Remodelling a nanobody paratope against an excisionase family DNA-binding protein

A small helical protein poses a mixed problem to a binder. Its exposed helices offer greasy side chains that reward close packing, but acids and bases are scattered among them, and each of these loses its water when covered and needs a suitable partner in return. The target here was the excisionase family DNA-binding protein from Candidatus Magnetobacterium casensis, possibly a single domain of it, and the binder was a nanobody. Structures and outcomes alike were computed, not measured, so whether any of these designs binds is unknown.

Target sequence: MIKKTPPRPNAAVLSPGEACYVLGLSWNTLRPLLISGEIRHKRIGTRYIIPQQAIDDYLQSDVDRARAFAKTIIRGVK

Starting nanobody: DVQLVESGGGLVQPGGSLRLSCAASESTSFAGPMAWYRQGPGEQRELVAVITIGGDKYYADSVKGRFTISRDNAKNMVYLLMSNLRPEDTAVYYCNRIGDSPWGQGTQVTVSS

Co-folded model of the target and the binder:
């Protein structure tokens, strides 16, 4: 069970608990994203190490998907 | 059994306001963009608004300036604040991840004088 944990100030890498806190996701949602590679990370033994930049990159791809979806639907394009 | 549950609908007069809520049942999590849709009687379901995990928002022209989508990622909640409601806003409202199915039961909004 992964507890959501506020990250240390200016942390360059995050634990799973810190990543869950920042993204507002449960572990059950975050874990598949790590395993699939949608959020890049490093594993050292049983620990996940998640770069802050990987979080930023994931959020940007989320924006790109949402914008593309809205463009095809909301702007009336078939 | 995983589903999204919409609530907050009701009967309001024109010009009124409602706040819809979208909650995940146990084990459902909000990853990625979420959206509100609506379906009027005999009509196809149409997209109303989209919100990203980071809070960027997109609206259909018919509701822009009147509706506000928001989310609370910590609580796995998405909301639709509807203001200045009109009879043509009458519909069943659904939330979902963009491009995903199946749909929940929805919540009925009826705007009538």

Residues are numbered sequentially along each chain as shown, not by an antibody scheme. The target site combined hydrophobic residues such as L25, L59, V63, A66, F69 and A70 with the acids E38 and D62 and the bases R65 and R67. In the starting model, the binder's P33 in CDR1 lay against D62 and A66, while T52 and I53 in CDR2 covered D62 together with V63 and L25 respectively. Y58, also in CDR2, sat over A66, R67 and A70. I98 in CDR3 rested on R65 and F69, and two framework residues contributed at the edges, L47 against F69, I73 and I74, and N73 against G24. Each round below was compared with the best design so far, which changed only when a variant surpassed it.

The first round tested I98W in CDR3, where the isoleucine packed against the target's R65 and F69. The mutation was predicted to diminish binding, and the starting design was retained. The model of the variant was too uncertain for its contacts to be read. Tryptophan is much larger than isoleucine and may not have fitted the space available.

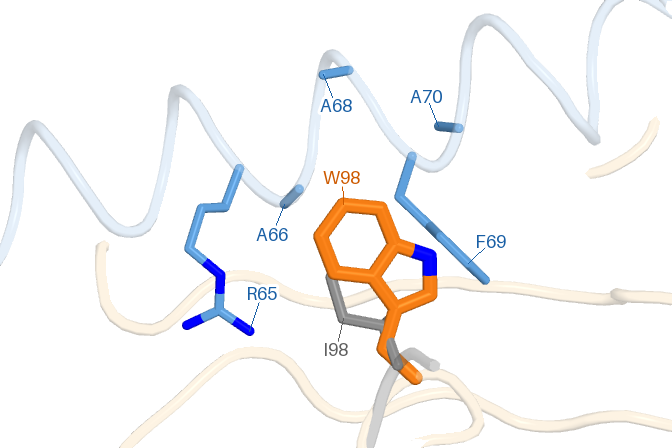
Close-up of I98W laid onto the earlier design's pose, with the old side chain in gray, the new one in orange and the target's R65, A66, A68, F69 and A70 in blue. Here and below, any dashes link polar atoms that lie close in one sampled model; only those that persist from model to model count as bonds in the text.

D56S followed, in CDR2. The aspartate only grazed the target's V63, an uncharged, greasy neighbour. With serine in its place the modelled interface deteriorated, and the mutation was not kept. No reliable contacts could be assigned to S56. Serine is small and still polar, so it probably offered V63 no better a partner, although this does not explain why it fared worse than the aspartate.

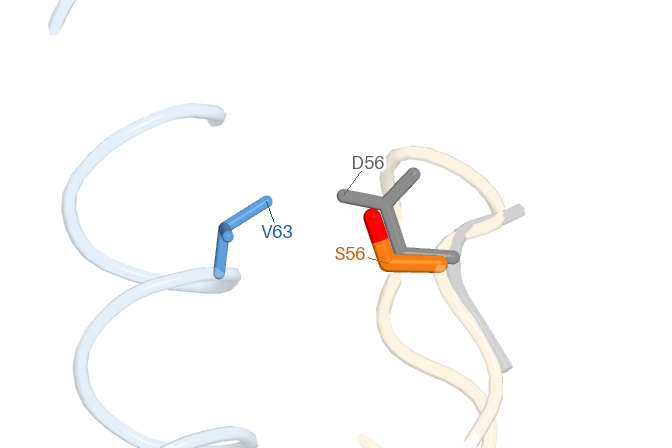
Close-up of D56S laid onto the earlier design's pose, with the target's V63.

The next round combined two CDR1 mutations, F30Y and A31S. F30 made marginal contact with the target's L25, and A31 was similarly placed near T29 and Y58. Together they were predicted to diminish binding, so neither was carried forward. The variant's pose was not dependable enough to show what Y30 and S31 touched. Each mutation added a hydroxyl group, and these may have lost water without finding a partner, but the two effects cannot be separated.

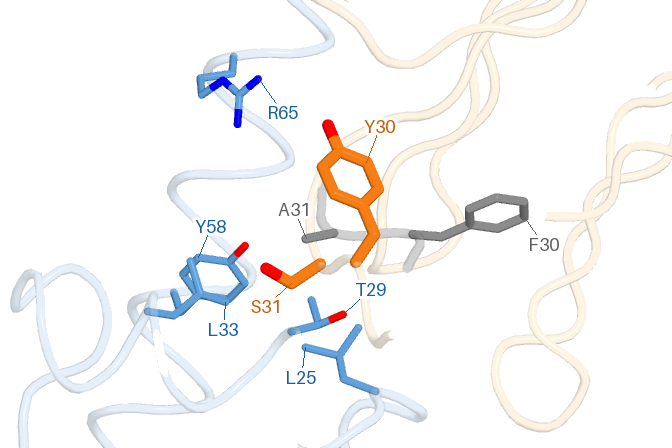
Close-up of A31S and F30Y laid onto the earlier design's pose, with the target's L25, T29, L33, Y58 and R65.

I53F addressed the centre of CDR2. Here I53 packed on the target's L25 and D62, and its backbone also hydrogen-bonded to D62. The modelled interface deteriorated with phenylalanine, and I53 stayed. The new contacts could not be read with confidence, so the cause remains open. The ring is larger than the isoleucine side chain but equally unable to form a conventional hydrogen bond.

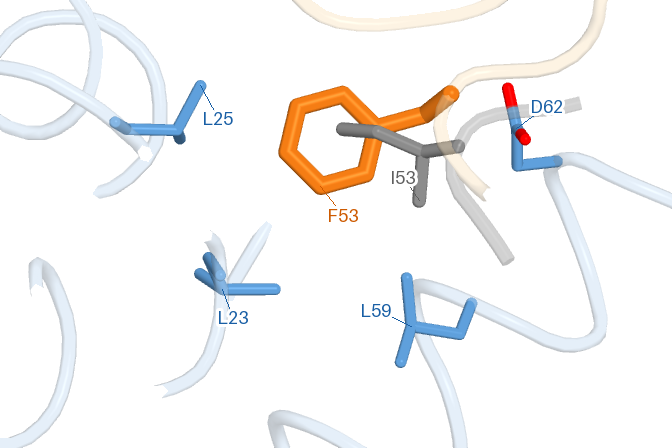
Close-up of I53F, with the target's L23, L25, L59 and D62.

P33S then replaced the CDR1 proline that lay against the target's D62 and A66. This mutation was predicted to boost binding and became part of the best design so far. S33 hydrogen-bonded to D62 through both its backbone and its side chain. The likely reason is polarity: a hydroxyl can satisfy a buried acid in a way that the proline ring cannot.

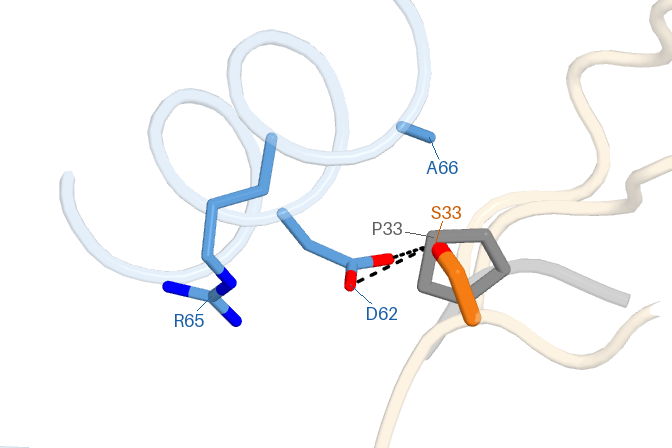
Close-up of P33S, with the target's D62, R65 and A66.

T52A trimmed a CDR2 side chain that packed on the target's V63. The predicted binding hardly moved, and T52 was retained for the time being. A52 still packed on V63, and the neighbouring D56 now did so as well. The methyl group of alanine was apparently enough to preserve the hydrophobic contact, with the threonine hydroxyl contributing little.

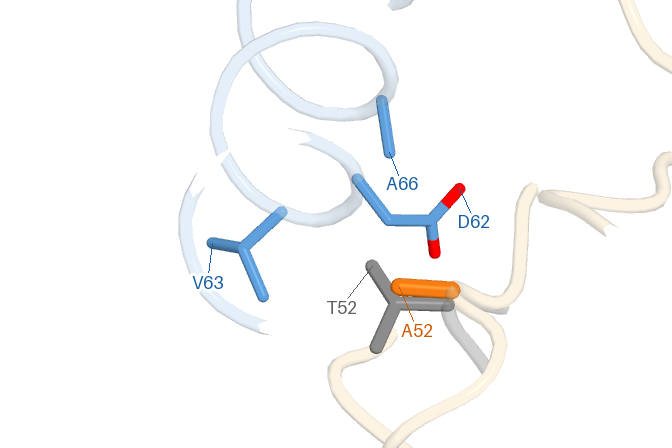
Close-up of T52A, with the target's D62, V63 and A66.

Two CDR2 mutations came together in the following round, D56V and Y58F. D56 barely reached the target's V63, while Y58 packed on R67. The modelled interface improved, and both were carried forward. V56 now packed on V63, and F58 covered A66, R67 and A70, although S33 lost its backbone hydrogen bond to D62. Both changes made the binder surface less polar opposite largely hydrophobic neighbours, which may explain the gain, but the share of each is unknown.

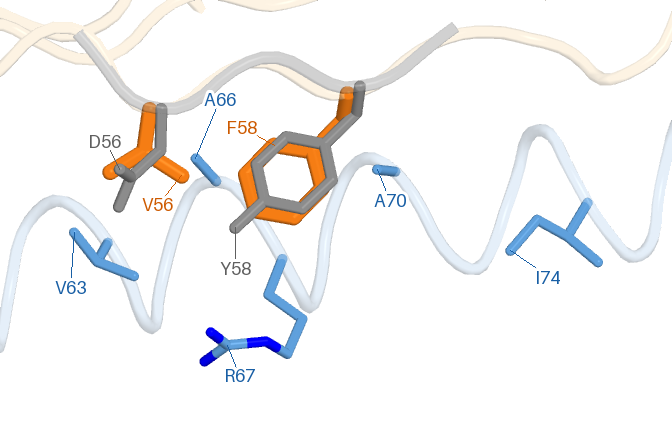
Close-up of Y58F and D56V, with the target's V63, A66, R67, A70 and I74.

The next variant carried three CDR1 mutations, S27Y, T28V and S33A. S27 packed on the target's N28 and its side chain hydrogen-bonded to that residue's backbone, T28 packed on P32, and S33 hydrogen-bonded to D62. Predicted binding fell sharply, and all three were dropped. Y27 and V28 held no lasting contact with the target, and A33 merely brushed D62 and A66. Alanine cannot replace the hydrogen bond to the acid, a probable part of the loss, though the three effects remain entangled.

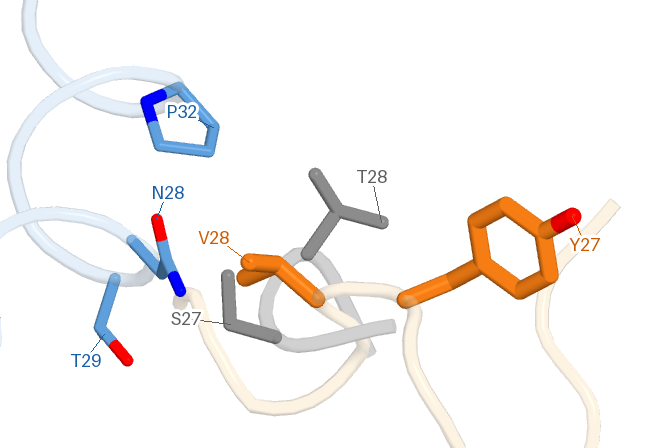
Close-up of S27Y and T28V, with the old binder laid onto the new pose and the target's N28, T29 and P32.

S33D was examined alone, at the serine whose side chain hydrogen-bonded to the target's D62. The modelled interface deteriorated severely, and S33 remained. No trustworthy contacts emerged for D33. Electrostatics offers a simple explanation, since the mutation would set one negative charge close to another.

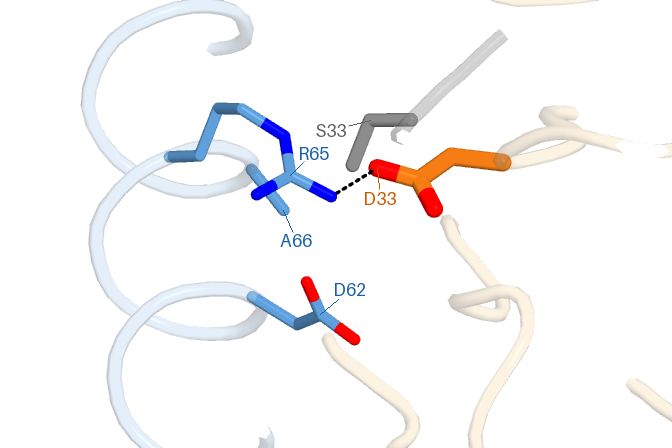
Close-up of S33D, with the target's D62, R65 and A66.

G32R, T52A and G54V were then introduced together. In CDR1, G32 lay at the margin of the target's Y58 and D62; in CDR2, T52 packed on D62 and V63, and G54 just reached L59. The combination was predicted to boost binding, and all three mutations entered the best design so far. R32 formed a salt bridge with E38, V54 packed on L59, and A52 kept V63. The backbone of A31 now hydrogen-bonded to Y58, and S33 gained hydrogen bonds to D62 through its backbone and from its side chain to the D62 backbone, while S27 and T28 lost their contacts with N28 and P32. The new pairing of opposite charges plausibly helped, but the round does not isolate it.

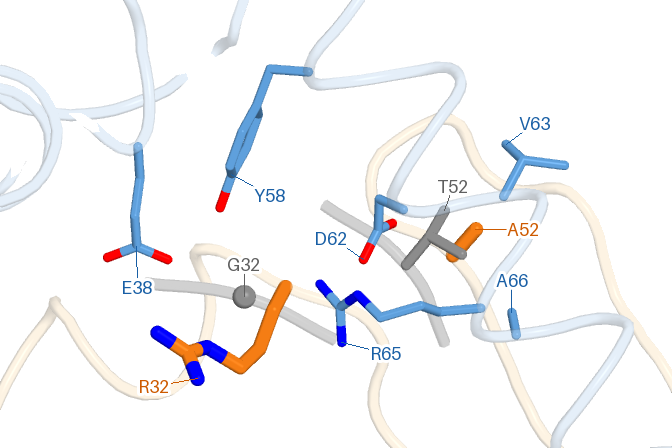
Close-up of T52A and G32R, with the target's E38, Y58, D62, V63, R65 and A66.

Another triple variant joined A31T in CDR1, V54M in CDR2 and G99F in CDR3. A31 packed on the target's L25 and hydrogen-bonded to Y58 through its backbone, V54 packed on L59, and G99 skimmed F69. A large drop in predicted binding resulted, and the variant was rejected. Yet T31 kept the backbone hydrogen bond and packed on T29 and L33, M54 stayed on L59, and F99 packed on F69. These contacts do not explain the loss, nor can it be assigned to any one mutation.

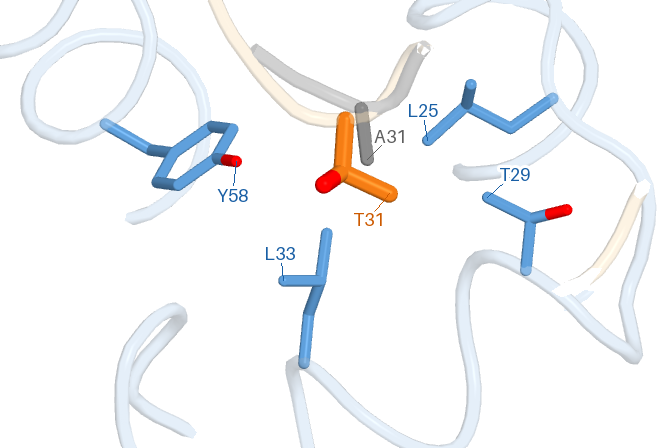
Close-up of A31T, with the target's L25, T29, L33 and Y58.

F58G removed the CDR2 ring that packed on the target's A66, R67 and A70. The modelled interface deteriorated greatly, and F58 was kept. The model gave no clear placement for G58. Glycine has no side chain with which to cover these residues, so the loss of hydrophobic contact is the probable cause.

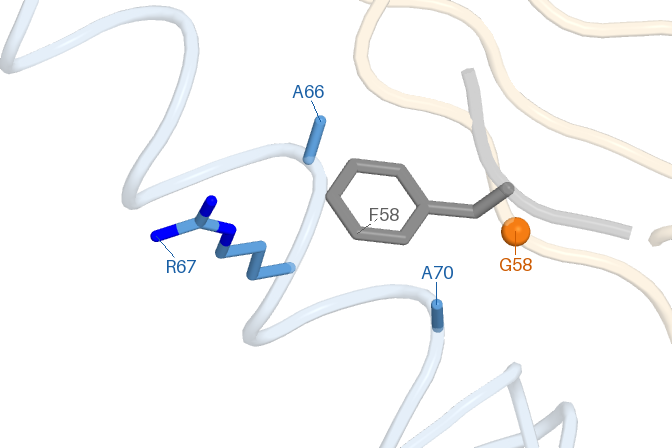
Close-up of F58G, with the target's A66, R67 and A70.

S33T returned to CDR1, where S33 hydrogen-bonded to the target's D62 through its backbone and its side chain, and its side chain also reached the D62 backbone. Predicted binding was essentially unchanged, and serine was retained. T33 preserved all of these hydrogen bonds and added packing on A66. Threonine shares the hydroxyl of serine, which probably accounts for the similar result; the extra methyl group brought no evident benefit.

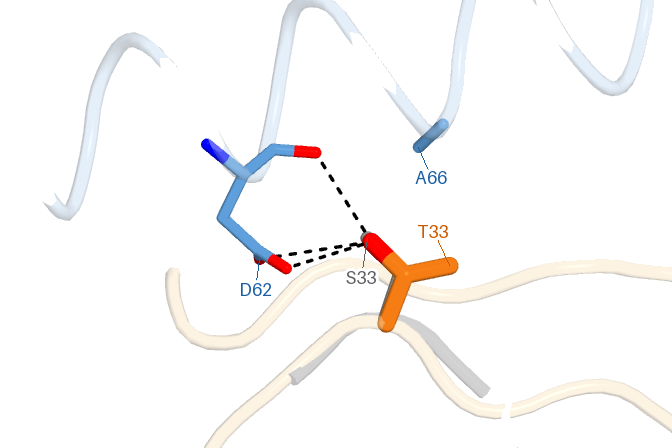
Close-up of S33T, with the target's D62 and A66.

I53Y revisited the middle of CDR2. I53 now packed on the target's Y58, L59 and D62, with its backbone hydrogen-bonded to D62. The modelled interface improved, and tyrosine was carried forward. Y53 kept the backbone hydrogen bond, packed on L25, and formed a side-chain hydrogen bond to the backbone of L23. This last contact is the likely advantage, as it requires a polar group that isoleucine lacks.

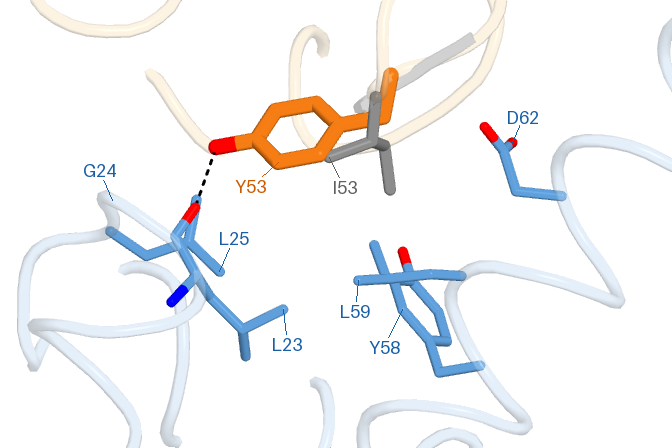
Close-up of I53Y, with the target's L23, G24, L25, Y58, L59 and D62.

S27N, V54L and I98F formed the next combination, spread over the three CDRs. S27 hydrogen-bonded to the target's T29, V54 packed on L59, and I98 packed on R65 and F69. The set was predicted to diminish binding and was set aside. N27 made no stable contact, L54 still packed on L59, and F98 covered R65, A66 and F69. Losing the hydrogen bond to T29 may have contributed, but the larger side chains at 54 and 98 changed in the same round.

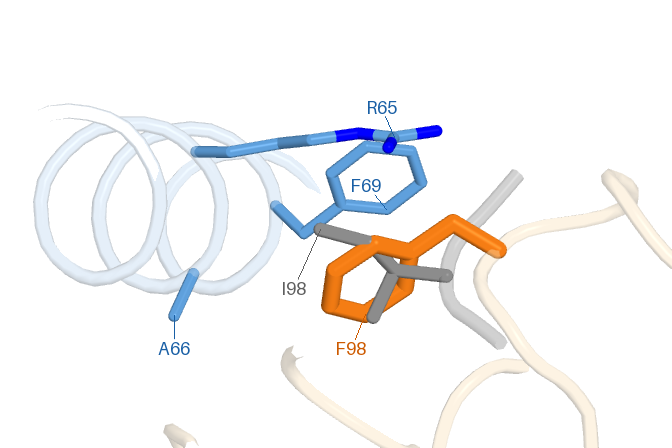
Close-up of I98F, with the target's R65, A66 and F69.

A52Q, F58I and I98N were tried together in CDR2 and CDR3. A52 packed on the target's V63, F58 on A66, R67 and A70, and I98 on R65 and F69. Binding was predicted to be much weaker, and the best design so far stood. None of the three new side chains could be placed reliably. Two of the mutations put polar amides where hydrophobic side chains had packed, a likely cost, although the contribution of F58I is not separable.

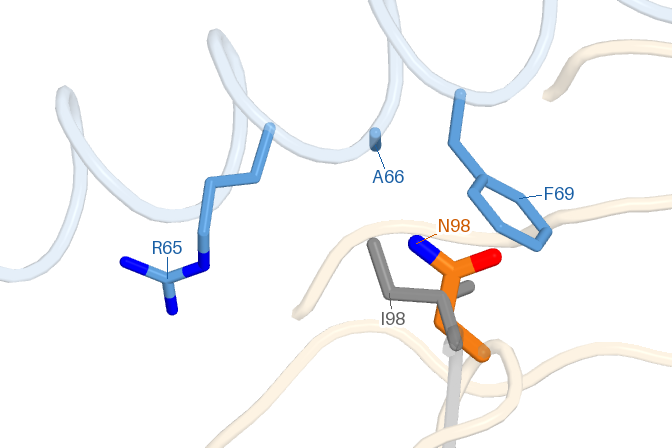
Close-up of I98N laid onto the earlier design's pose, with the target's R65, A66 and F69.

Y53V tested the new CDR2 tyrosine, which packed on the target's L25, reached the backbone of L23 with its side chain and hydrogen-bonded to D62 through its backbone. The modelled interface deteriorated, and Y53 was retained. V53 kept the backbone hydrogen bond and packed on L59 and D62. Valine cannot supply the side-chain hydrogen bond to L23, which probably explains the decline.

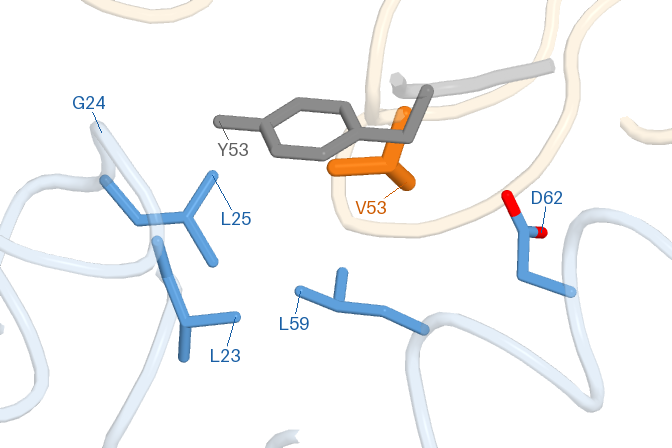
Close-up of Y53V, with the target's L23, G24, L25, L59 and D62.

Y53Q was combined with Y59T in CDR2 and I98L in CDR3. Y53 made the contacts just described, Y59 hovered near the target's I73 and I74, and I98 packed on R65 and F69. The trio was predicted to diminish binding and was not adopted. Q53 retained both hydrogen bonds, to the L23 backbone and to D62, but no longer packed on L25; T59 and L98 touched the same residues as before. The missing aromatic contact may matter, though the other two mutations prevent a firm attribution.

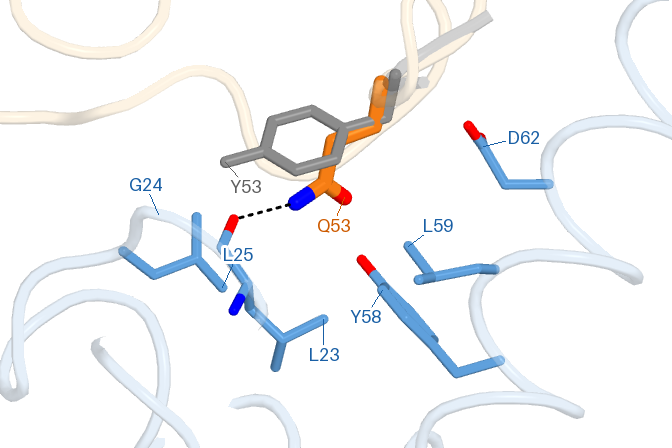
Close-up of Y53Q, with the target's L23, G24, L25, Y58, L59 and D62.

With that round the series closed, and the I53Y variant remained the best design overall. It differed from the starting nanobody by G32R, P33S, T52A, I53Y, G54V, D56V and Y58F. Its predicted binding was far better than that of the starting design, though confidence in the modelled interface was only moderate.

Final design: DVQLVESGGGLVQPGGSLRLSCAASESTSFARSMAWYRQGPGEQRELVAVIAYVGVKFYADSVKGRFTISRDNAKNMVYLLMSNLRPEDTAVYYCNRIGDSPWGQGTQVTVSS

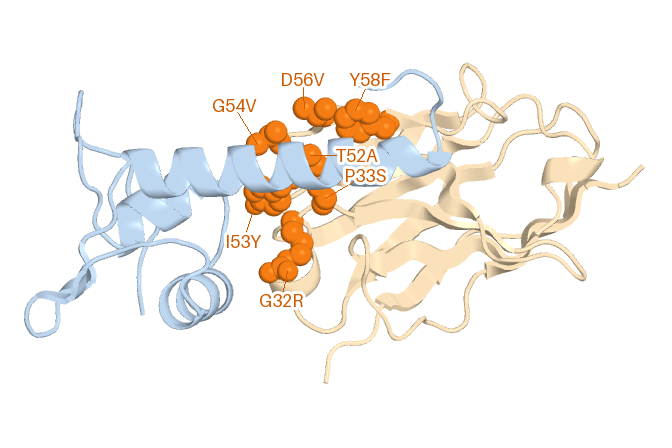
The whole final complex, with the target in pale blue, the binder in pale orange and the side chains that differ from the start as orange spheres.

Taken together, the predictions favor a binder that meets D62 with a small hydroxyl-bearing residue at position 33. Serine and threonine performed alike there, aspartate was strongly disfavored, and alanine appeared only in a combination that failed badly. At position 53 they favor tyrosine, which joins packing on L25 to a hydrogen bond with the L23 backbone. Phenylalanine and valine fell short when tested alone, as did glutamine in company with other mutations. Position 58 calls for an aromatic side chain over A66, R67 and A70: glycine was greatly inferior, isoleucine was seen only in a failed combination, and the benefit of phenylalanine over tyrosine was never separated from that of D56V.

Around this core, small hydrophobic residues at 52, 54 and 56 suit V63 and L59. Alanine at 52 was no worse than threonine when tested alone, but the valines at 54 and 56 arrived in successful combinations, so their individual worth is less certain. The same caution applies to arginine at 32, whose salt bridge with E38 is chemically sensible but was not tested by itself. At position 98, isoleucine against R65 and F69 was never surpassed; tryptophan was worse alone, and phenylalanine, leucine and asparagine occurred only in mixed variants that lost. The predictions therefore advise against placing a negative charge beside D62, stripping the ring from position 58, or assuming that more contact is always better, since some variants gained packing and still fared worse.